# Nanobody edits against a *Caldanaerobacter subterraneus* class C beta-lactamase family protein

The nanobody covers a largely helical surface, with hydrophobic side chains bordered by charged ones, on a *Caldanaerobacter subterraneus* protein of the class C beta-lactamase and penicillin-binding family.

Target sequence: MKVDTIFDLASVTKVMGTTQAIMKLVYENRLKVADKVVEFIPEFGQNGKEDITISDLLTHTSGLPAWKPIYYHASNSKDSLKYICALHLEYKPGTNRKYSDIGFMVLGYVIEIITGKRLDVYLREEIYLPLGMKNTLFNPFKYLENPRDKVAATSWGNPYEYKMIKEKNVYQVEENINEWNKWRNYTLIGEANDGNCFYANEGIAGHAGLFSTVSDLAVLGQLMLNGAFL

Starting nanobody: QVQLVESGGGLVQAGGSLRLSCAASGITVSTIVMAWYRQDPGKQRALVARIYVRGRIFYDDSVKGRFTISRDNAKNTVHLQMNSLKPEDTAVYYCNAFDIAEYTDYWGQGTQVTVSS

This is the structural model for those sequences.
Amino acid sequence: MKVDTIFDLASVTKVMGTTQAIMKLVYENRLKVADKVVEFIPEFGQNGKEDITISDLLTHTSGLPAWKPIYYHASNSKDSLKYICALHLEYKPGTNRKYSDIGFMVLGYVIEIITGKRLDVYLREEIYLPLGMKNTLFNPFKYLENPRDKVAATSWGNPYEYKMIKEKNVYQVEENINEWNKWRNYTLIGEANDGNCFYANEGIAGHAGLFSTVSDLAVLGQLMLNGAFL
Amino acid sequence: QVQLVESGGGLVQAGGSLRLSCAASGITVSTIVMAWYRQDPGKQRALVARIYVRGRIFYDDSVKGRFTISRDNAKNTVHLQMNSLKPEDTAVYYCNAFDIAEYTDYWGQGTQVTVSS
Repeated sequence: MKVDTIFDLASVTKVMGTTQAIMKLVYENRLKVADKVVEFIPEFGQNGKEDITISDLLTHTSGLPAWKPIYYHASNSKDSLKYICALHLEYKPGTNRKYSDIGFMVLGYVIEIITGKRLDVYLREEIYLPLGMKNTLFNPFKYLENPRDKVAATSWGNPYEYKMIKEKNVYQVEENINEWNKWRNYTLIGEANDGNCFYANEGIAGHAGLFSTVSDLAVLGQLMLNGAFL
Repeated sequence: QVQLVESGGGLVQAGGSLRLSCAASGITVSTIVMAWYRQDPGKQRALVARIYVRGRIFYDDSVKGRFTISRDNAKNTVHLQMNSLKPEDTAVYYCNAFDIAEYTDYWGQGTQVTVSS
């Protein structure tokens, strides 16, 4: 593995992508962390979600489920958003803390609403390319020349999510393993490992799916250590 | 089928006012995020003002206090009232609609605003 090898960042996407975008928008006075999500996405207010703030999503205190196999119900971002807007909360917002992928998917949609750009376009144009991070992106096979030479393999399919749905011992999910059959059965290269990102959000999501290199991550990490913003 | 048609641009003296209008068809402005962008010669489009579905408004700092975005739901129209115009406000102004439910944005053809000193 070379210093310039591109690999799937998985949940590091939350910090190196989505949180950076939110902080940039806050710096630009385009949102405040105390803003309610419904100010941007009115349909999100269903089923007790009216008062959930950007801060609640960032701090994992929204009451949203930690994880659900959204790809059973949606195959694109618009249908994923509709599904998420209809979810019921597991607890009252602000009364507990539970790490939530779904909360960061919502942050991804909020960024798109505010900026009028898809999340991958916004992050690349406004954060990564200005910093010289040429190998930090979503869907690397869509955008890179000769990506097979640059992108590391990750896993054979995603057996972890299959097991989570089958066994139901990590998350309380109602979906039946036998009622969905699009499981990847090959080595993943340049495809997001995360099923909700890949199957339900077209490879572009606020919780997972970013690809990068050690060199590029060091650039952004140094910026964060210095307290600088874009 | 979606069309955004801007009007109200033109030449104006510094300190003057213009009112831009964006007539929409194929969408309903009361359920869509509406915005005005402008493009200076040789630069990318920049957000000027935005009005969200529930009425939250954003203004770029360079126009805050001088420009006012508004929606007329009955006429399916969005306006930009531009007061105290400066030469640096000279640009092509674009109406924009972003429909998150359809994951689609729409643009008008643009209208030229020229502010002479």

All structures and binding effects here, however plausible, are computed rather than measured. Numbering is sequential along each chain and follows no antibody scheme. Each variant is built from and compared with the baseline, the best design so far.

## Arg54Lys and Tyr103Leu

In the binder's CDR2, Arg54 touches target Val38 and forms a salt bridge with Glu50. In CDR3, Tyr103 lies against target Ser77, Lys78, Tyr109, Glu112 and Arg118, hydrogen-bonding to Glu112. For predicted binding, the pair of edits is strongly detrimental. No reliable pose emerges, so contacts cannot explain the loss.

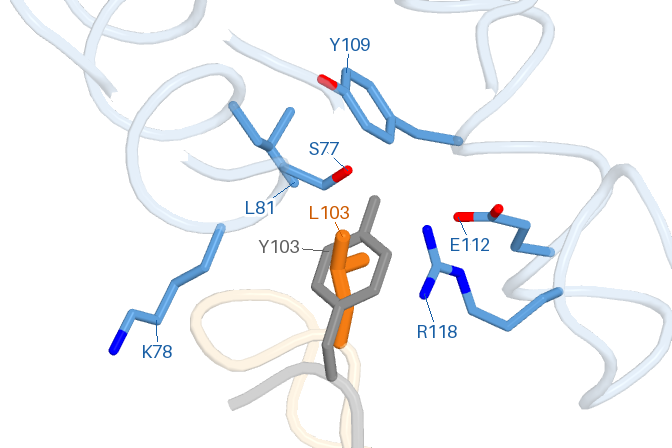
Tyr103Leu, old side chain gray and new orange, with target residues including Tyr109 and Glu112 in blue. Only one of the repeated predictions is pictured each time, with dashes for its possible hydrogen bonds; some don't hold up in repeat predictions, and the text doesn't count them.

## Arg50His and Arg54Gly

Binder Arg50, in CDR2, hydrogen-bonds to the backbone of target Ile113 and Ile114, close to the like-charged Arg30. It is replaced along with Arg54, the partner of target Glu50. This form is predicted to perform far worse than the baseline. Its placement is uncertain, and neither edit can be singled out.

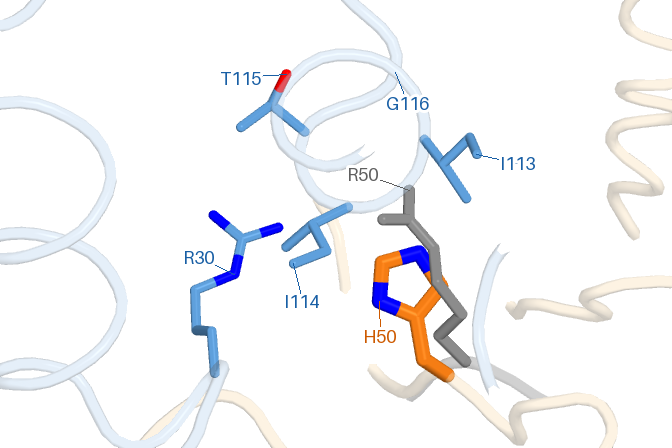
Arg50His with target Arg30, Ile113 and Ile114.

## Arg50Tyr and Ala101Tyr

Tyrosines replace the binder's backbone-binding Arg50 and its CDR3 Ala101, which only grazes target Lys78. According to the prediction, this variant binds far worse than the baseline. Tyr50 touches target Ile114 and keeps that backbone bond but loses the one to Ile113. Tyr101 reaches target Ile41, Glu43 and Leu81, yet these added contacts apparently do not compensate.

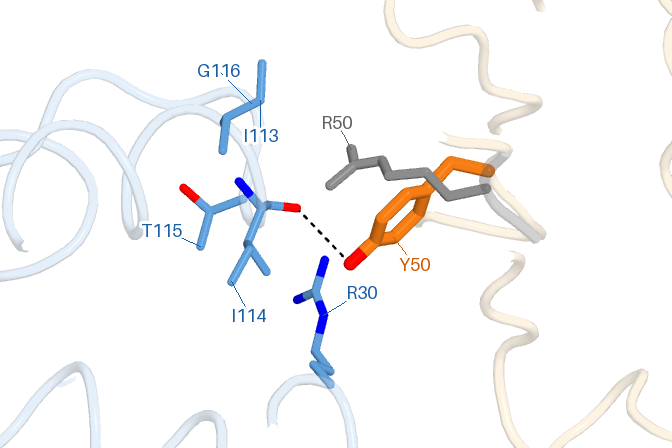
Arg50Tyr with target Arg30 and Ile113 through Gly116.

## Arg54Ile and Glu102Tyr

Both binder residues form salt bridges, Arg54 with target Glu50 and CDR3 Glu102 with target Lys78. The edits render the binder far less potent in the prediction. Losing both charge pairs may be responsible, but there is no dependable pose to check.

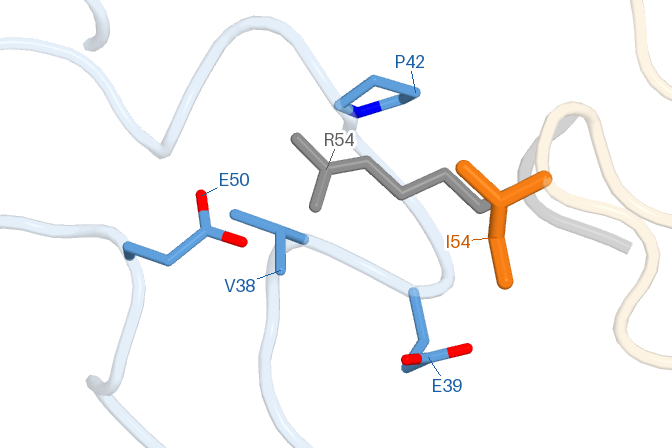
Arg54Ile, laid onto the earlier design's pose, with target Val38, Glu39, Pro42 and Glu50.

## Ala101Tyr

Binder Ala101, scarcely in contact with target Lys78, now changes alone. As far as predicted binding goes, the edit is beneficial, and it enters the baseline. The ring rests on target Ile41, Glu43 and Leu81, with a hydrogen bond to the Glu43 backbone, probably covering surface that alanine cannot reach. Binder Arg50 loses its bond to target Ile113. The gain implicates Arg50Tyr in the earlier paired loss.

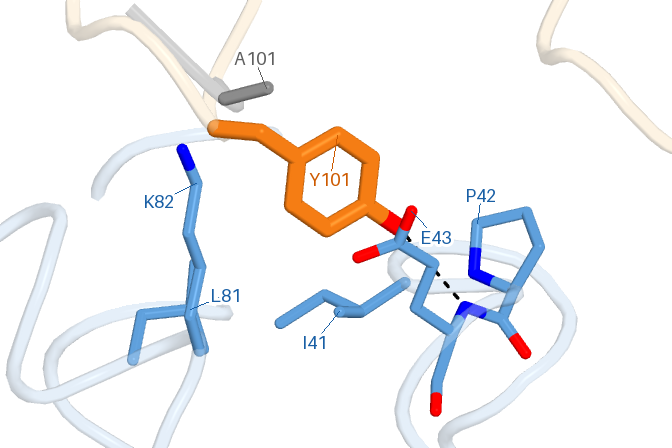
Ala101Tyr with target Ile41, Glu43 and Leu81.

## Tyr101Phe and Tyr103Leu

These binder tyrosines hydrogen-bond to the target's Glu43 backbone and Glu112, respectively. The edited form is expected to perform far worse than the baseline. Both bonds disappear: Phe101 shifts toward target Lys78 and Lys82, and Leu103 touches only target Glu112 and Arg118. Lost hydroxyls and reduced packing are plausible causes, though each edit's share is unknown.

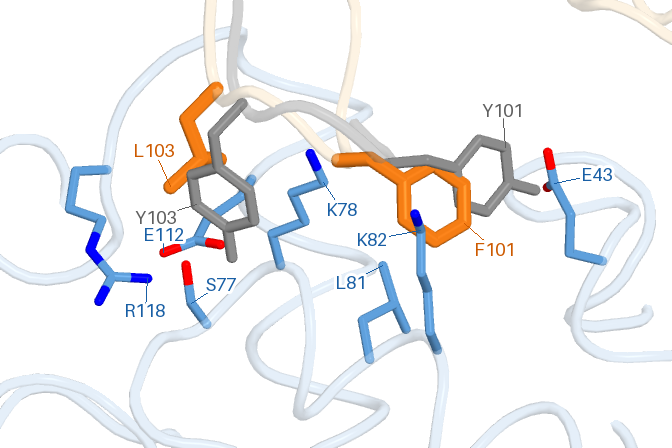
Tyr101Phe and Tyr103Leu with target Glu43, Lys78, Leu81 and Glu112.

## Tyr52Ile and Phe58Tyr

In CDR2, Tyr52 rests on target Phe40 and Phe58 on target Arg30. According to the prediction, the variant binds better, and it becomes the baseline. Ile52 touches target Phe40 and Ile113, while Tyr58 adds a bond to the target's Arg30 backbone and contact with Ile114. Binder Arg50 switches its bond from target Ile114 to Ile113 and no longer crowds Arg30. Better hydrophobic fit, the new hydroxyl and reduced repulsion may all contribute.

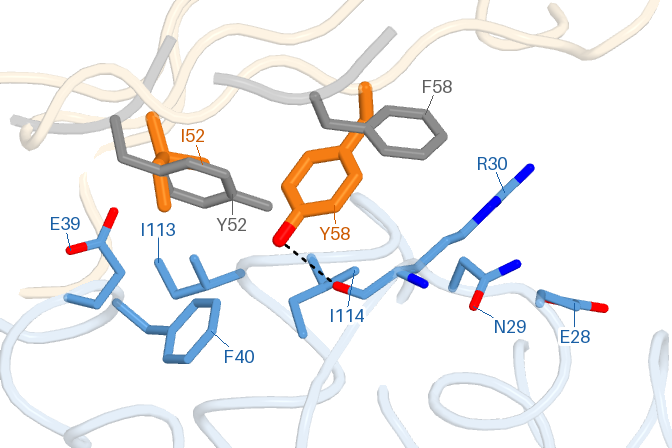
Tyr52Ile and Phe58Tyr with target Arg30, Phe40, Ile113 and Ile114.

## Arg56Lys

CDR2 Arg56 forms a salt bridge with target Asp35 and leans on Phe40. Lysine renders the binder less potent in the model. It keeps the salt bridge and bonds to the target's Arg30 backbone but leaves Phe40, suggesting that arginine's flat guanidinium group offers packing as well as charge.

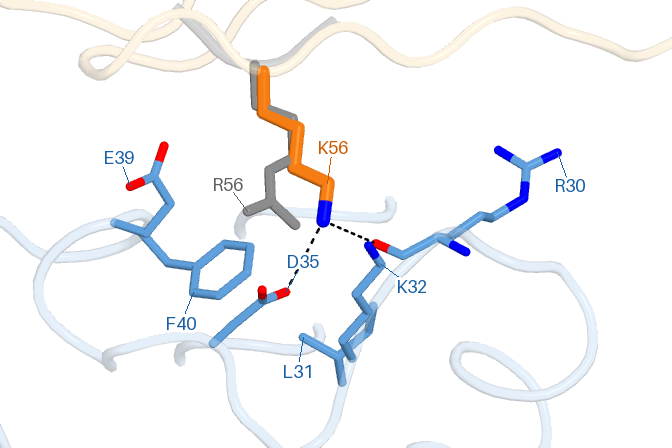
Arg56Lys with target Arg30, Asp35 and Phe40.

## Ile52Met

Binder Ile52 contacts target Phe40 and Ile113. For computed binding, methionine is detrimental. It trades target Phe40 for Ile114, and the loss comes despite binder Arg54 regaining its bridge to target Glu50. A compact, branched side chain probably fits this hydrophobic patch better.

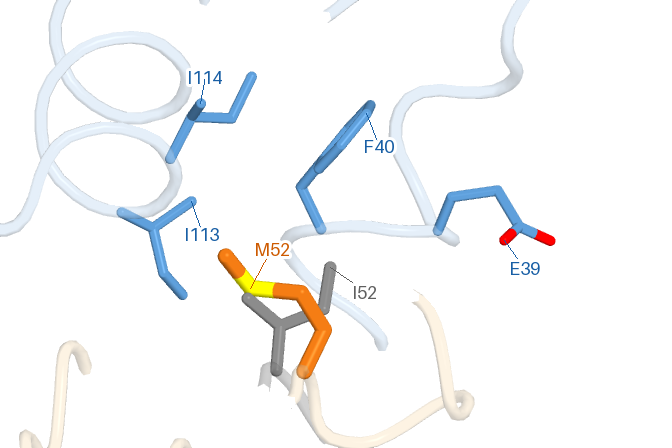
Ile52Met with target Phe40, Ile113 and Ile114.

## Ile52Leu and Arg56Asn

Binder Ile52 and Arg56 share target Phe40 and also engage Ile113 and Asp35, respectively. This form is predicted to perform worse than the baseline. Leu52 retains only target Phe40, and Asn56 merely brushes target Glu39 and Phe40. The missing salt bridge, the thinner packing or both could account for the decline.

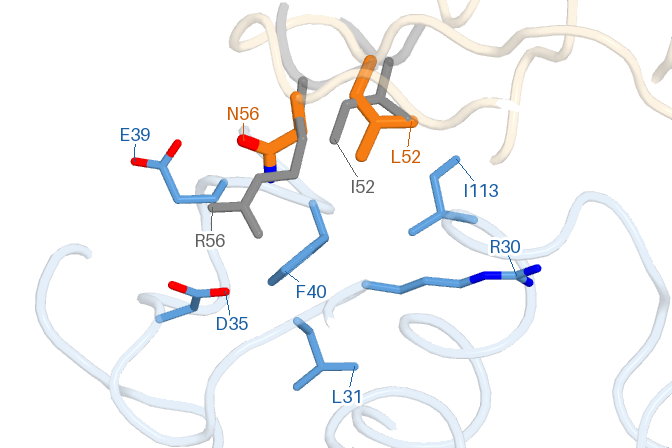
Ile52Leu and Arg56Asn with target Asp35, Phe40 and Ile113.

## Arg54Ser and Tyr101Asp

In the baseline, Arg54 lies on target Glu39 and Pro42, while Tyr101 covers target Ile41, Glu43 and Leu81. According to the prediction, the variant binds far worse. Ser54 bonds to the target's Glu39 backbone, but Asp101 gives up the ring's contacts and puts negative charge beside target Glu43. Binder Glu102 also loses a bridge to target Lys82. Repulsion is a likely contributor, although it is not isolated.

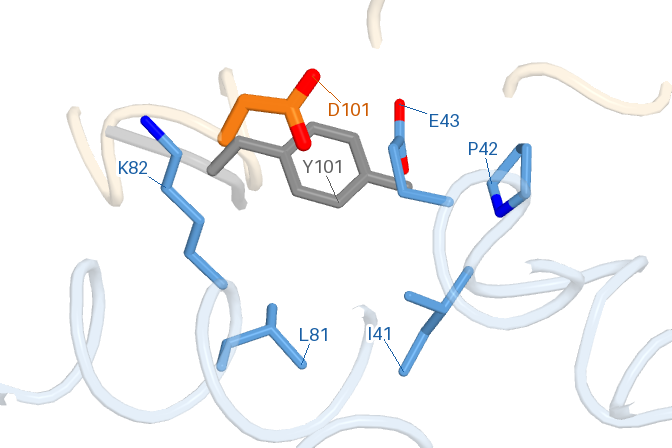
Tyr101Asp with target Glu43, Leu81 and Lys82.

## Tyr103Trp

Binder Tyr103 now hydrogen-bonds to target Glu112 and Arg118 while nestling against Ser77, Lys78 and Tyr109. Tryptophan is expected to render the binder far less potent. It touches the same residues but makes neither bond, which suggests that aromatic bulk cannot replace the tyrosine hydroxyl.

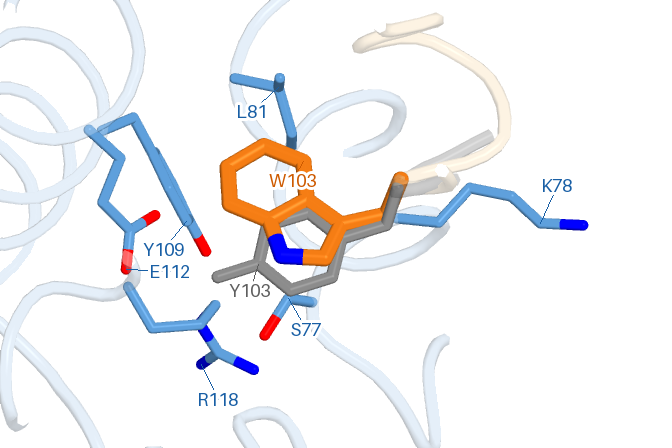
Tyr103Trp with target Tyr109, Glu112 and Arg118.

## Tyr58His

Binder Tyr58 touches target Arg30 and Ile114 and bonds to the Arg30 backbone. As far as modelled binding goes, histidine is detrimental. It still touches and hydrogen-bonds to target Arg30 but loses the backbone bond and Ile114, probably because the smaller ring lacks the reach.

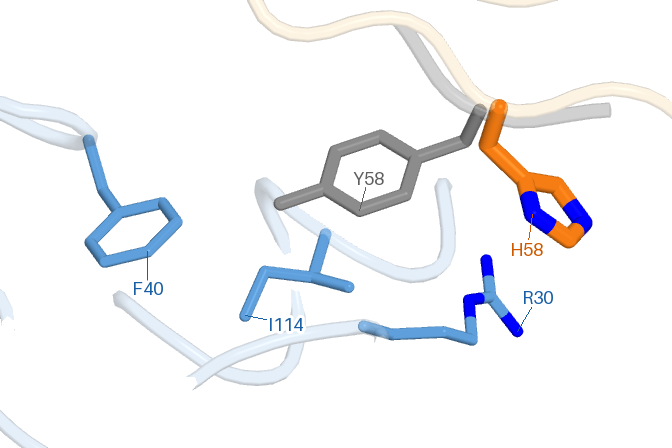
Tyr58His with target Arg30, Phe40 and Ile114.

## Ile32Leu and Tyr101Lys

CDR1 Ile32 has no stable contact with the target, whereas Tyr101 spans target Ile41, Glu43 and Leu81. This form is predicted to perform better than the baseline, and both edits are kept. Leu32 likewise makes no lasting contact, and Lys101 rests only on target Glu43. Binder Tyr103 gains target Leu81, but other hydrophobic contacts lapse. The contacts do not readily explain the gain; lysine's charge may suit the acidic neighbour, or Leu32 may act indirectly.

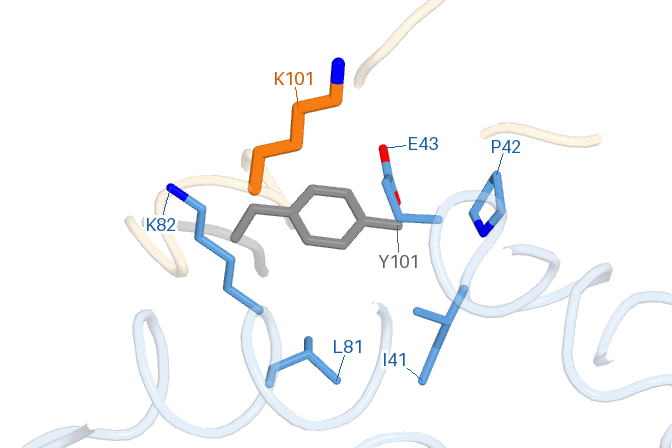
Tyr101Lys with target Ile41, Glu43 and Leu81.

## Ile52Gln and Tyr58Gln

Ile52 now sits on target Glu39 and Phe40, and Tyr58 still spans target Arg30 and Ile114. According to the prediction, the variant binds far worse than the baseline. Gln52 keeps only target Phe40, while Gln58 bonds to target Arg30 but loses its backbone and Ile114. Binder Arg50 again approaches target Arg30. Flexible polar side chains seem poorly suited to this partly hydrophobic surface.

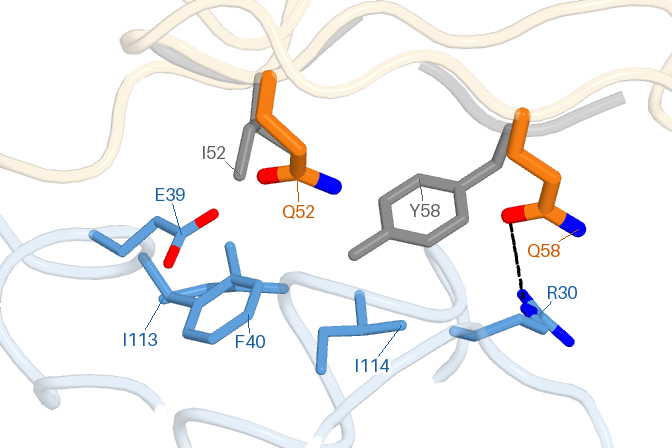
Ile52Gln and Tyr58Gln with target Arg30, Glu39, Phe40 and Ile114.

## Ile32Leu, Tyr52Ile, Phe58Tyr and Ala101Lys together

The best design carries these edits and is predicted to bind far better than the starting nanobody, with a confidently modelled interface.

Its sequence is: QVQLVESGGGLVQAGGSLRLSCAASGITVSTLVMAWYRQDPGKQRALVARIIVRGRIYYDDSVKGRFTISRDNAKNTVHLQMNSLKPEDTAVYYCNAFDIKEYTDYWGQGTQVTVSS

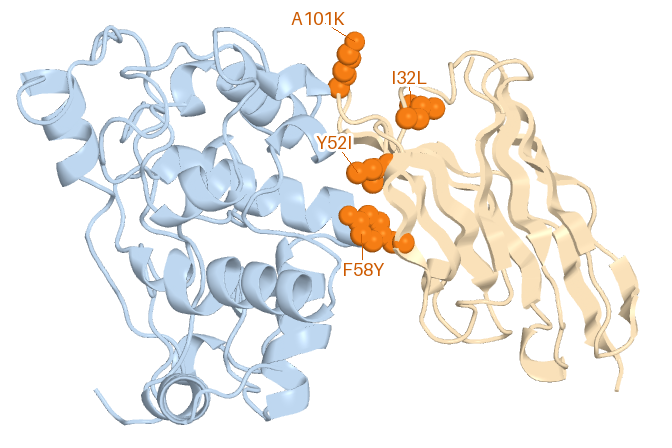
The whole complex, target pale blue and binder pale orange, with side chains that differ from the start as orange spheres.

The predictions favor an interface carried by CDR2 and CDR3. In CDR2, they prefer isoleucine at 52 against target Phe40, tyrosine at 58 reaching the target's Arg30 backbone and Ile114, arginine at 56 combining a bridge to target Asp35 with packing on Phe40, and arginine at 50 bonding to the target's Ile113 backbone. Binder Arg54 is best retained, although it is only ever replaced alongside another edit.

In CDR3, they favor tyrosine at 103, bonded to target Glu112. Position 101, beside target Glu43, accepts tyrosine or, together with Leu32, lysine. Binder Ile100 and Glu102 supply contacts with target Ile113 and Lys78, though neither is tested alone. The predictions argue against tyrosine at 50, methionine at 52, lysine at 56, histidine at 58 and tryptophan at 103. On the weaker evidence of paired edits, they also discourage glutamines at 52 and 58 and a negative charge at 101.